An arginine juts from a helix of the target, a DinB-like domain-containing protein from Actinomarinicola tropica, offering both a charged tip and a long stem to pack against. The starting binder, two helices joined by a loop, sits around it. Every structure and outcome here comes from a predictive model, and no binding has been measured.

Target sequence: MPEIDLSSMQPGDAAAALRSFPRRYRDAARTAATDLDGEPDEAALEEMARRPGPDGWSATDVVTAAADRLADAHDVLTRALVTDTAVPSHLTATPSQVPSGGSGTMEDALGRLDASSTRLAEVVDDADPERWTATLPVDDGGTTTPLQLLQTSVAPVVVWIREVDKVLRAVRGRPRS

Starting binder: SSEYYARLFAAAEEELDRLLREFRESGDDSEEADAAFATALFNMYFRVLRPLEEARREDRRRSSSSSSSS

## Positions 28, 31 and 53

What do D28Y, E31I and E53D do together? In the binder's loop, Asp28 makes a backbone hydrogen bond with that arginine, the target's Arg162. In its second helix, Glu31 has no lasting contact, while Glu53 pairs with target Arg19 and lies near Asp125.

The variant is less likely to bind, by the model, and has no reliable pose. Losing the loop aspartate or shortening the reach toward Arg19 could each be responsible.

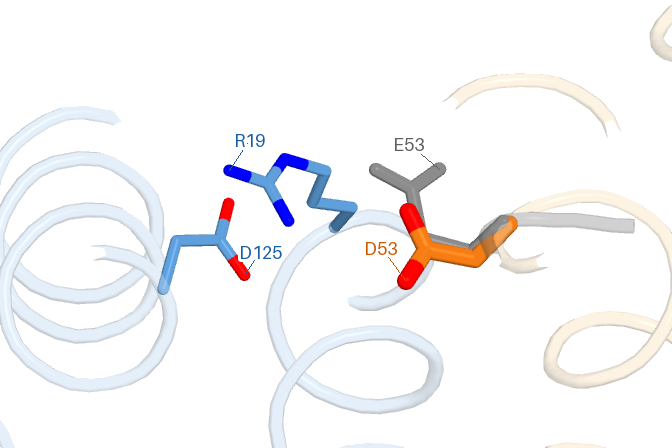
E53D overlaid on the earlier pose near Arg19 and Asp125, with the old side chain gray, the new one orange and target residues blue. Each close-up shows one of several predicted models, with close polar atoms joined by dashes; the description keeps to bonds found in a majority of the models.

## Position 41

How does L41I fare, given that the binder's second-helix Leu41 rests against target Val158?

Predicted binding is about the same, and the starting design remains the current lead. Isoleucine also touches Val158, suggesting that this hydrophobic spot accepts either branching pattern.

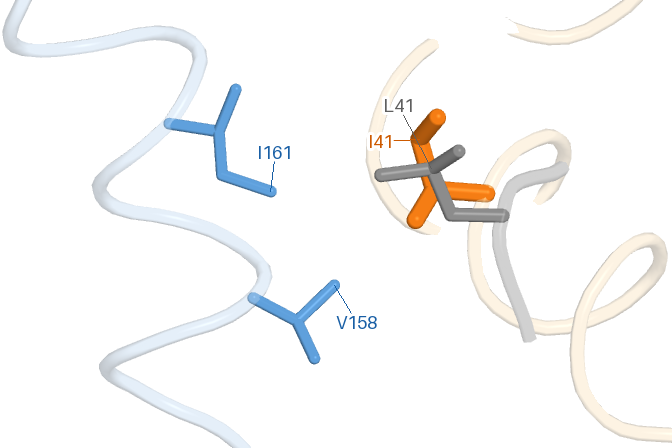
L41I beside target Val158 and Ile161.

## Position 23

What follows from F23L? Phe23, in the binder's first helix, meets target Arg162 through a backbone hydrogen bond.

The substitution is predicted to strengthen binding, and the variant becomes the current lead. Leu23 packs against Arg162, although a few contacts elsewhere lapse, including that of binder Phe42 with target Ile4. A compact aliphatic group may fit along the arginine's stem more easily than a rigid ring.

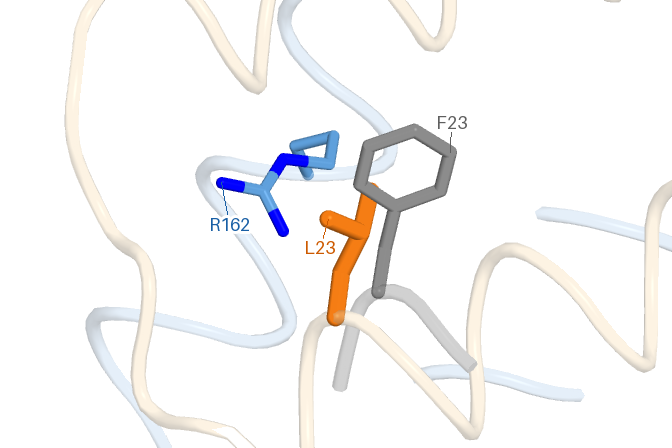
F23L next to target Arg162.

## Position 33

What is the effect of A33D, where the binder's second-helix Ala33 only grazes target Arg162?

By the model, this variant is much less likely to bind, and its placement is uncertain. An acid near an arginine sounds attractive, but binder Asp29 and Asp34 already pair with Arg162. Another carboxylate may crowd and repel them.

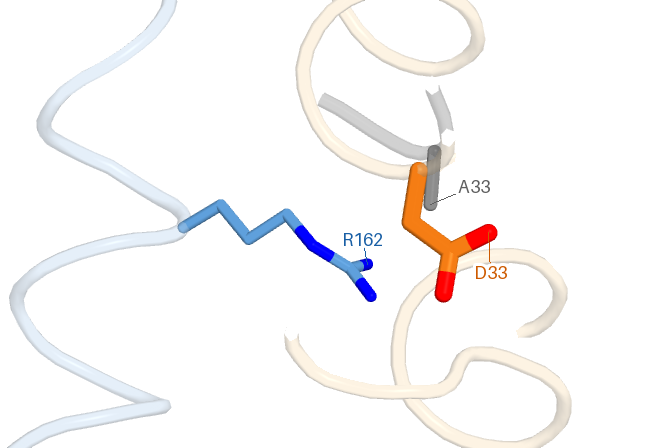
A33D near target Arg162.

## Positions 13 and 24

What happens with E13I and R24M in the binder's first helix? Glu13 forms salt bridges with target Arg23 and Arg24. The binder's own Arg24 pairs with target Asp165 and lies against Thr31 and Arg169.

Together they are predicted to weaken binding greatly, leaving no dependable pose. Both replace a paired charge with a nonpolar group, which probably strands the target's charges, though the cost of each is unknown.

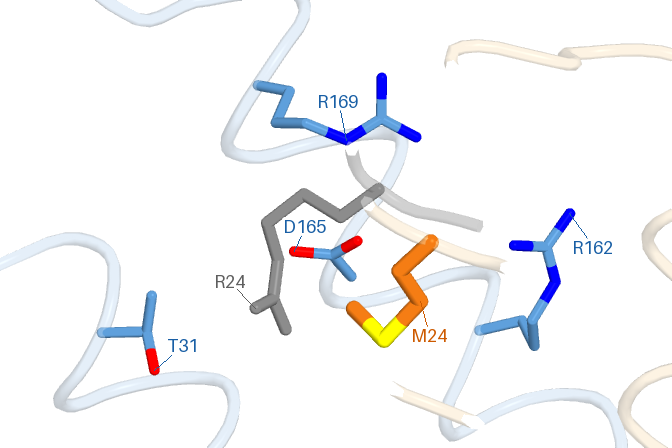
R24M overlaid on the earlier pose, among target Thr31, Arg162, Asp165 and Arg169.

## Position 31

What comes of E31W? In the current lead, binder Glu31 touches Met1 at the start of the target chain.

The model finds binding about as likely as before, so the substitution is not kept. Tryptophan rests on target Pro2 instead. Trading one peripheral contact for another apparently matters little.

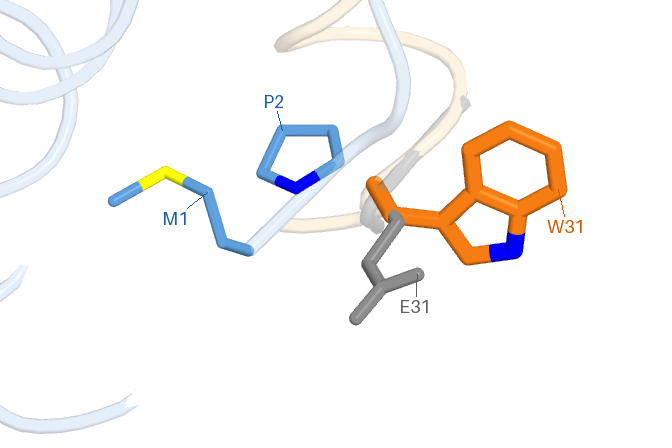
E31W by target Met1 and Pro2.

## Position 28

How does the binder's loop respond to D28H, which replaces the aspartate making a backbone hydrogen bond with target Arg162?

Predicted binding weakens sharply, and the model cannot place the binder with confidence. The contacts alone do not explain so large an effect. Aspartate may shape the loop, or add useful negative charge near a basic surface, in ways that histidine and the earlier tyrosine cannot.

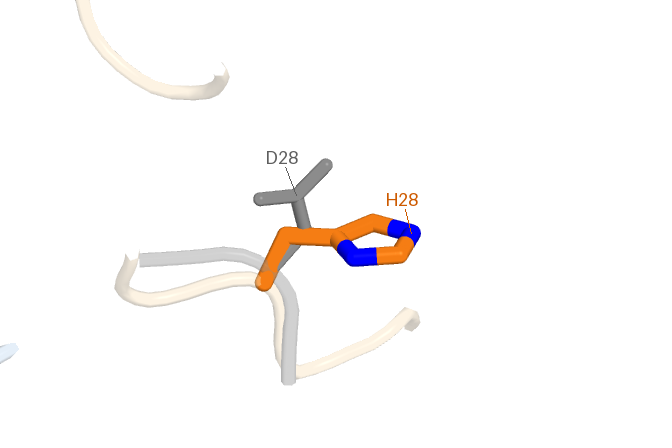
D28H overlaid on the earlier pose, with no target residue near enough to be drawn.

## Positions 42 and 50

What do F42W and R50Y bring to the binder's second helix? Phe42 lies against target Met9 and Val158, while Arg50 just brushes Ser8 and Gln10.

The pair makes the design less likely to bind, by the model, and no convincing pose emerges. Tryptophan may be too large for the space by Met9, but the tyrosine could also contribute.

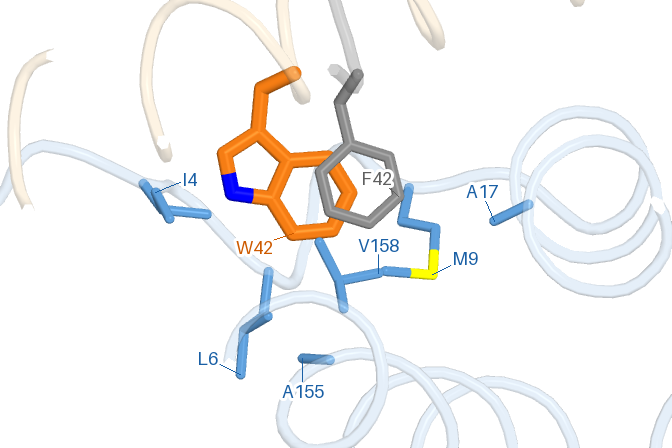
F42W among target Ile4, Leu6, Met9, Ala17, Ala155 and Val158.

## Positions 23 and 24

Where do L23E and R24Y take the design? Binder Leu23 packs against target Arg162, and binder Arg24 pairs with Asp165 while touching Thr31 and Arg169.

They are predicted to weaken binding severely, and the pose is unresolved. Tyrosine cannot keep the salt bridge, and glutamate puts another acid near the acidic loop in place of a nonpolar contact. Either could account for the loss.

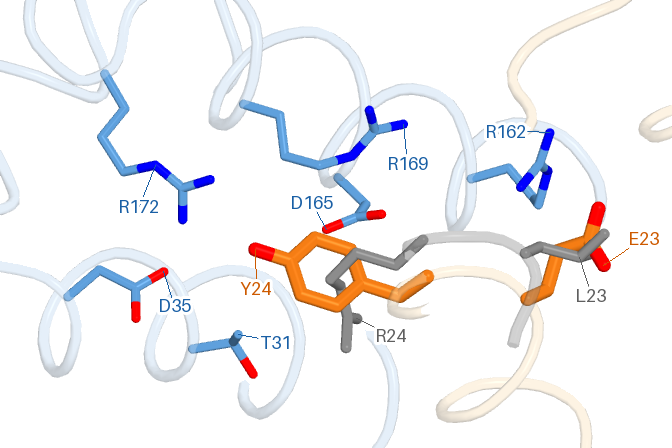
R24Y and L23E overlaid on the earlier pose, near target Thr31, Asp35, Arg162, Asp165, Arg169 and Arg172.

## Position 37

What does F37Y change, given that the binder's second-helix Phe37 sits against target Ile161 and Arg162?

This variant is less likely to bind, by the model, and lacks a trustworthy pose. Only a hydroxyl is added, so the ring probably occupies a snug spot with no room or partner for a polar tip.

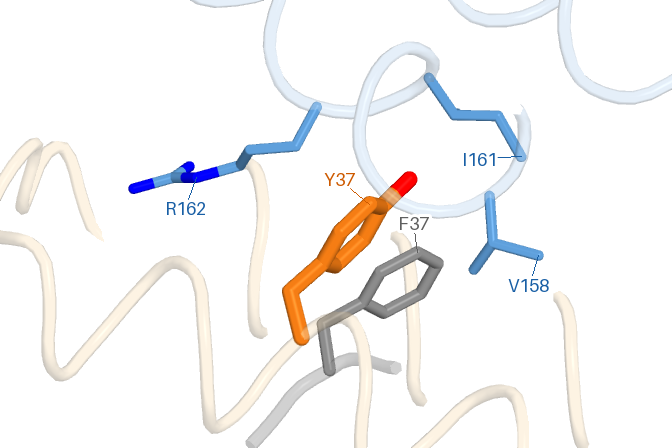
F37Y beside target Val158, Ile161 and Arg162.

## Positions 13, 37 and 49

How do E13N, F37L and L49M fare as a set? Binder Glu13 pairs with target Arg23 and Arg24, Phe37 contacts Ile161 and Arg162, and Leu49 touches Ala16.

The set is predicted to weaken binding, with no settled placement. Asparagine, like the earlier isoleucine, lacks the charge for those salt bridges, and leucine offers less surface than phenylalanine. Neither these effects nor the methionine's can be separated.

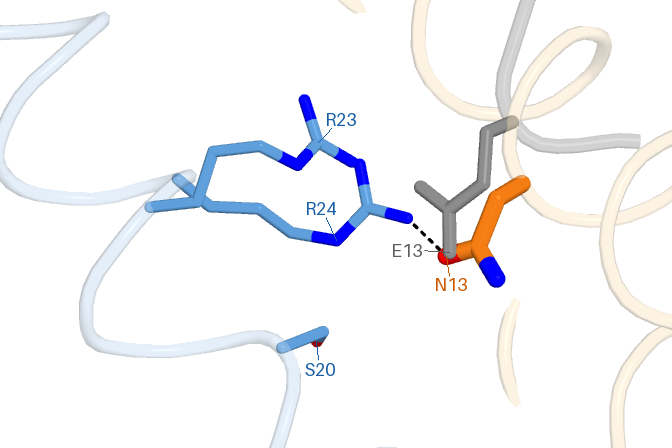
E13N near target Ser20, Arg23 and Arg24.

## Positions 28, 30 and 31

What results from D28M, S30N and E31D, in and just after the binder's loop? Asp28 has its backbone hydrogen bond with target Arg162, Ser30 skims Arg162 and Lys166, and Glu31 touches Met1.

Binding becomes far less likely, by the model, and the pose is indeterminate. Since replacing Asp28 alone is very costly, its loss is the natural suspect, though the other substitutions may add to it.

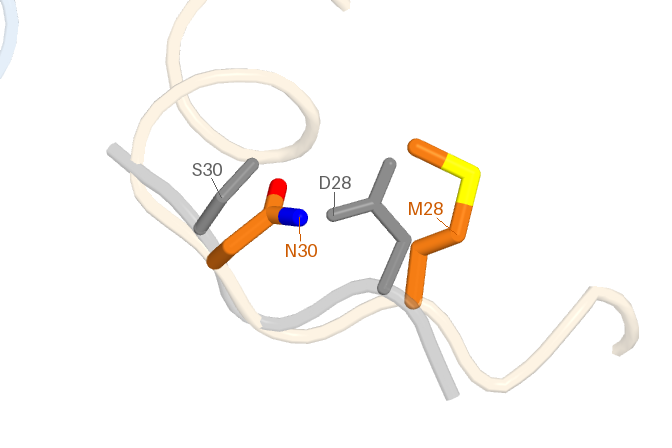
D28M and S30N, with no target residue close enough to be drawn.

## Positions 6 and 42

What about A6Q with F42L? Ala6, in the binder's first helix, has no persistent target contact, and Phe42 lies against target Met9 and Val158.

The combination is predicted to strengthen binding and becomes the current lead. Gln6 stays clear of the target, Leu42 keeps the Met9 contact, and binder Phe46 gains a backbone hydrogen bond with target Asp13. A smaller residue at 42 may let the helix settle, consistent with the tryptophan variant's poorer showing, but neither substitution is tested alone.

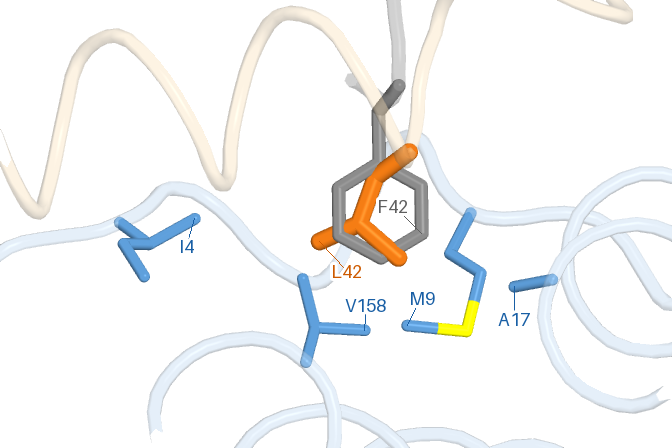
F42L among target Ile4, Met9, Ala17 and Val158.

## Positions 17 and 24

How do D17N and R24H affect the binder's first helix? Asp17 forms salt bridges with target Arg23 and Arg24. Binder Arg24 now pairs with target Asp35 and Asp165 and lies against Thr31 and Arg169.

The variant is less likely to bind, by the model. Asn17 hydrogen-bonds to target Arg24, and His24 to Asp35 and Asp165. Salt bridges give way to neutral hydrogen bonds at both positions, which suggests that this charged surface prefers full countercharges.

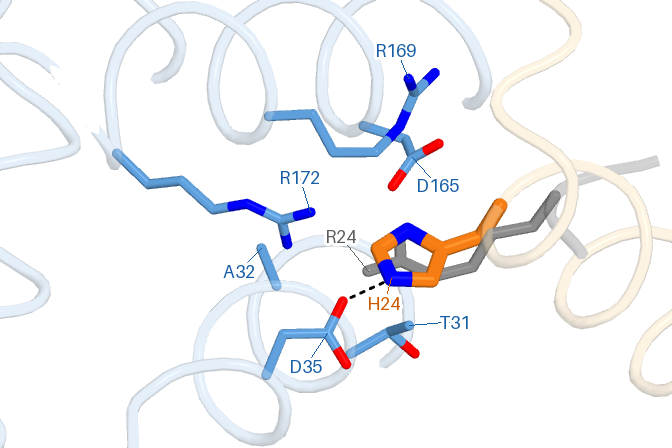
R24H among target Thr31, Ala32, Asp35, Asp165, Arg169 and Arg172.

## Positions 39, 46 and 50

What do T39Q, F46A and R50H do along the binder's second helix? Thr39 scarcely reaches target Ile4, Phe46 has the backbone hydrogen bond with Asp13, and Arg50 holds no steady contact.

They are predicted to strengthen binding greatly, and this variant is the new current lead. Gln39 hydrogen-bonds to the backbone of target Asp5, Ala46 packs against Asp13, and His50 rests on Gly12 and Asp13, hydrogen-bonding to the latter. Binder Glu13 also gains a hydrogen bond to target Ser20, while its salt bridge with Arg23 becomes a packing contact. Removing the bulky ring may let histidine reach the surface, but the gain belongs to the trio.

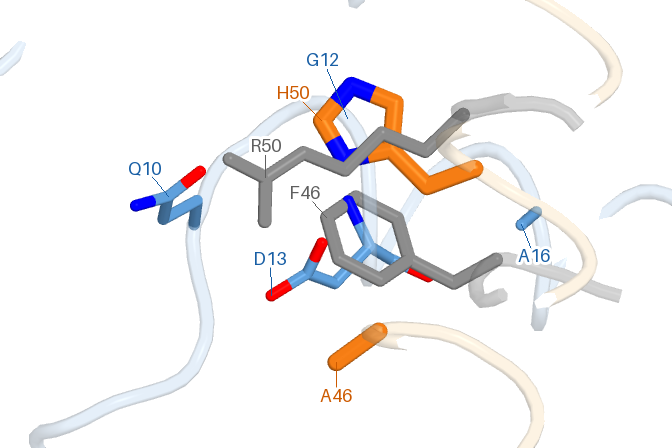
R50H and F46A near target Gln10, Gly12, Asp13 and Ala16, with the old binder overlaid on the new pose.

## Positions 10, 49 and 66

What is the outcome of A10V, L49D and S66G? Binder Ala10 and Ser66 have no regular target contact, and Leu49 lightly touches target Ala16.

The model predicts weaker binding. Asp49 lies against target Gly12 and close to Asp13, so repulsion between acids is a plausible cause. Val10 and Gly66 remain out of contact, though they could affect the binder's helices.

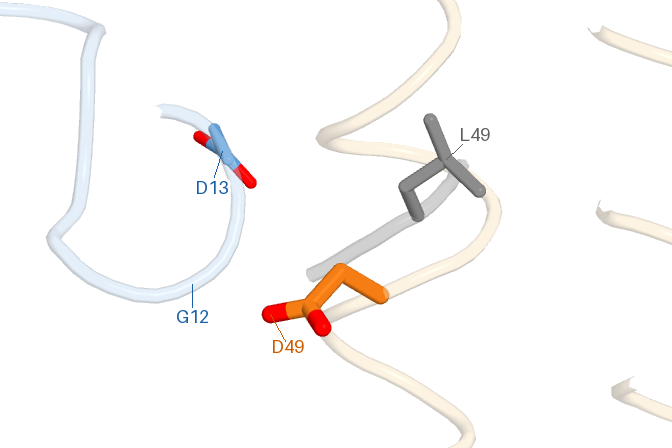
L49D by target Gly12 and Asp13, with the old binder overlaid on the new pose.

## Positions 31 and 36

What do E31D and A36E do, when neither second-helix residue steadily touches the target in the current lead?

By the model, the variant is less likely to bind. Asp31 barely reaches target Pro2, Glu36 has no stable partner, and binder Glu13 trades its hydrogen bond to Ser20 for a salt bridge with Arg23. These contacts offer no clear explanation.

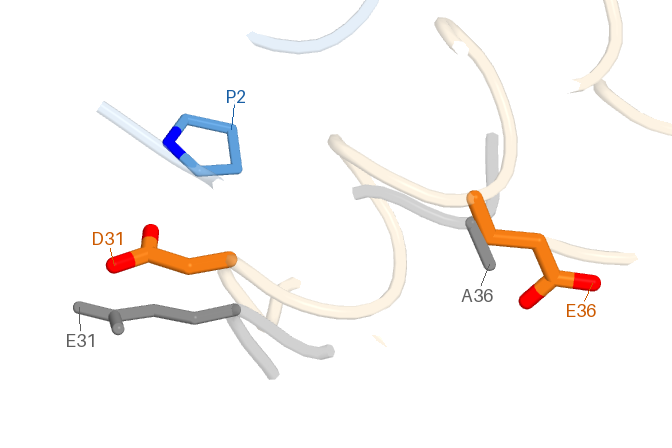
E31D and A36E, with target Pro2.

## The resulting design

The best design overall carries A6Q, F23L, T39Q, F42L, F46A and R50H. It has a confidently modelled interface and is predicted to bind far more strongly than the start.

Final binder: SSEYYQRLFAAAEEELDRLLRELRESGDDSEEADAAFAQALLNMYARVLHPLEEARREDRRRSSSSSSSS

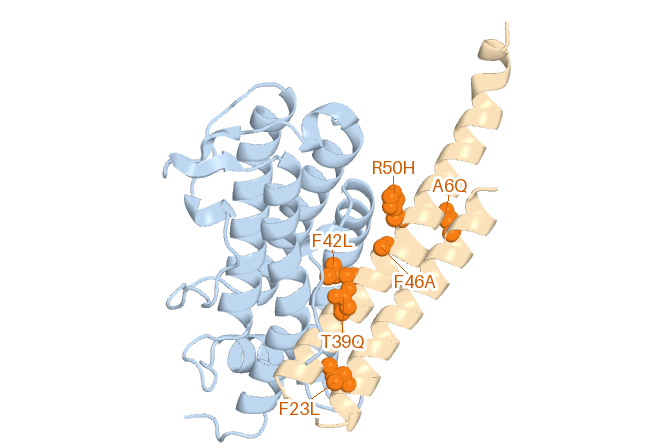
The whole final complex, with the target pale blue, the binder pale orange and side chains that differ from the start as orange spheres.

Around target Arg162, the predictions favor nonpolar packing from binder Leu23 and Phe37, together with Asp28 in the loop. Binder Asp29 and Asp34, never varied, supply salt bridges to this basic patch. Full charges appear preferable on the first helix: acids at 13 and 17 facing target Arg23 and Arg24, and arginine at 24 facing Asp165.

Along the second helix, the predictions favor moderate aliphatic side chains at 41 and 42 near target Val158. They also favor, as a group, glutamine at 39 for the Asp5 backbone, alanine at 46 and histidine at 50 against Asp13. The clearest things to avoid are an acid at 33, a hydroxyl on the ring at 37 and the loss of Asp28. Tryptophan at 42 and an acid at 49 also look unfavorable, though each appears only alongside other substitutions.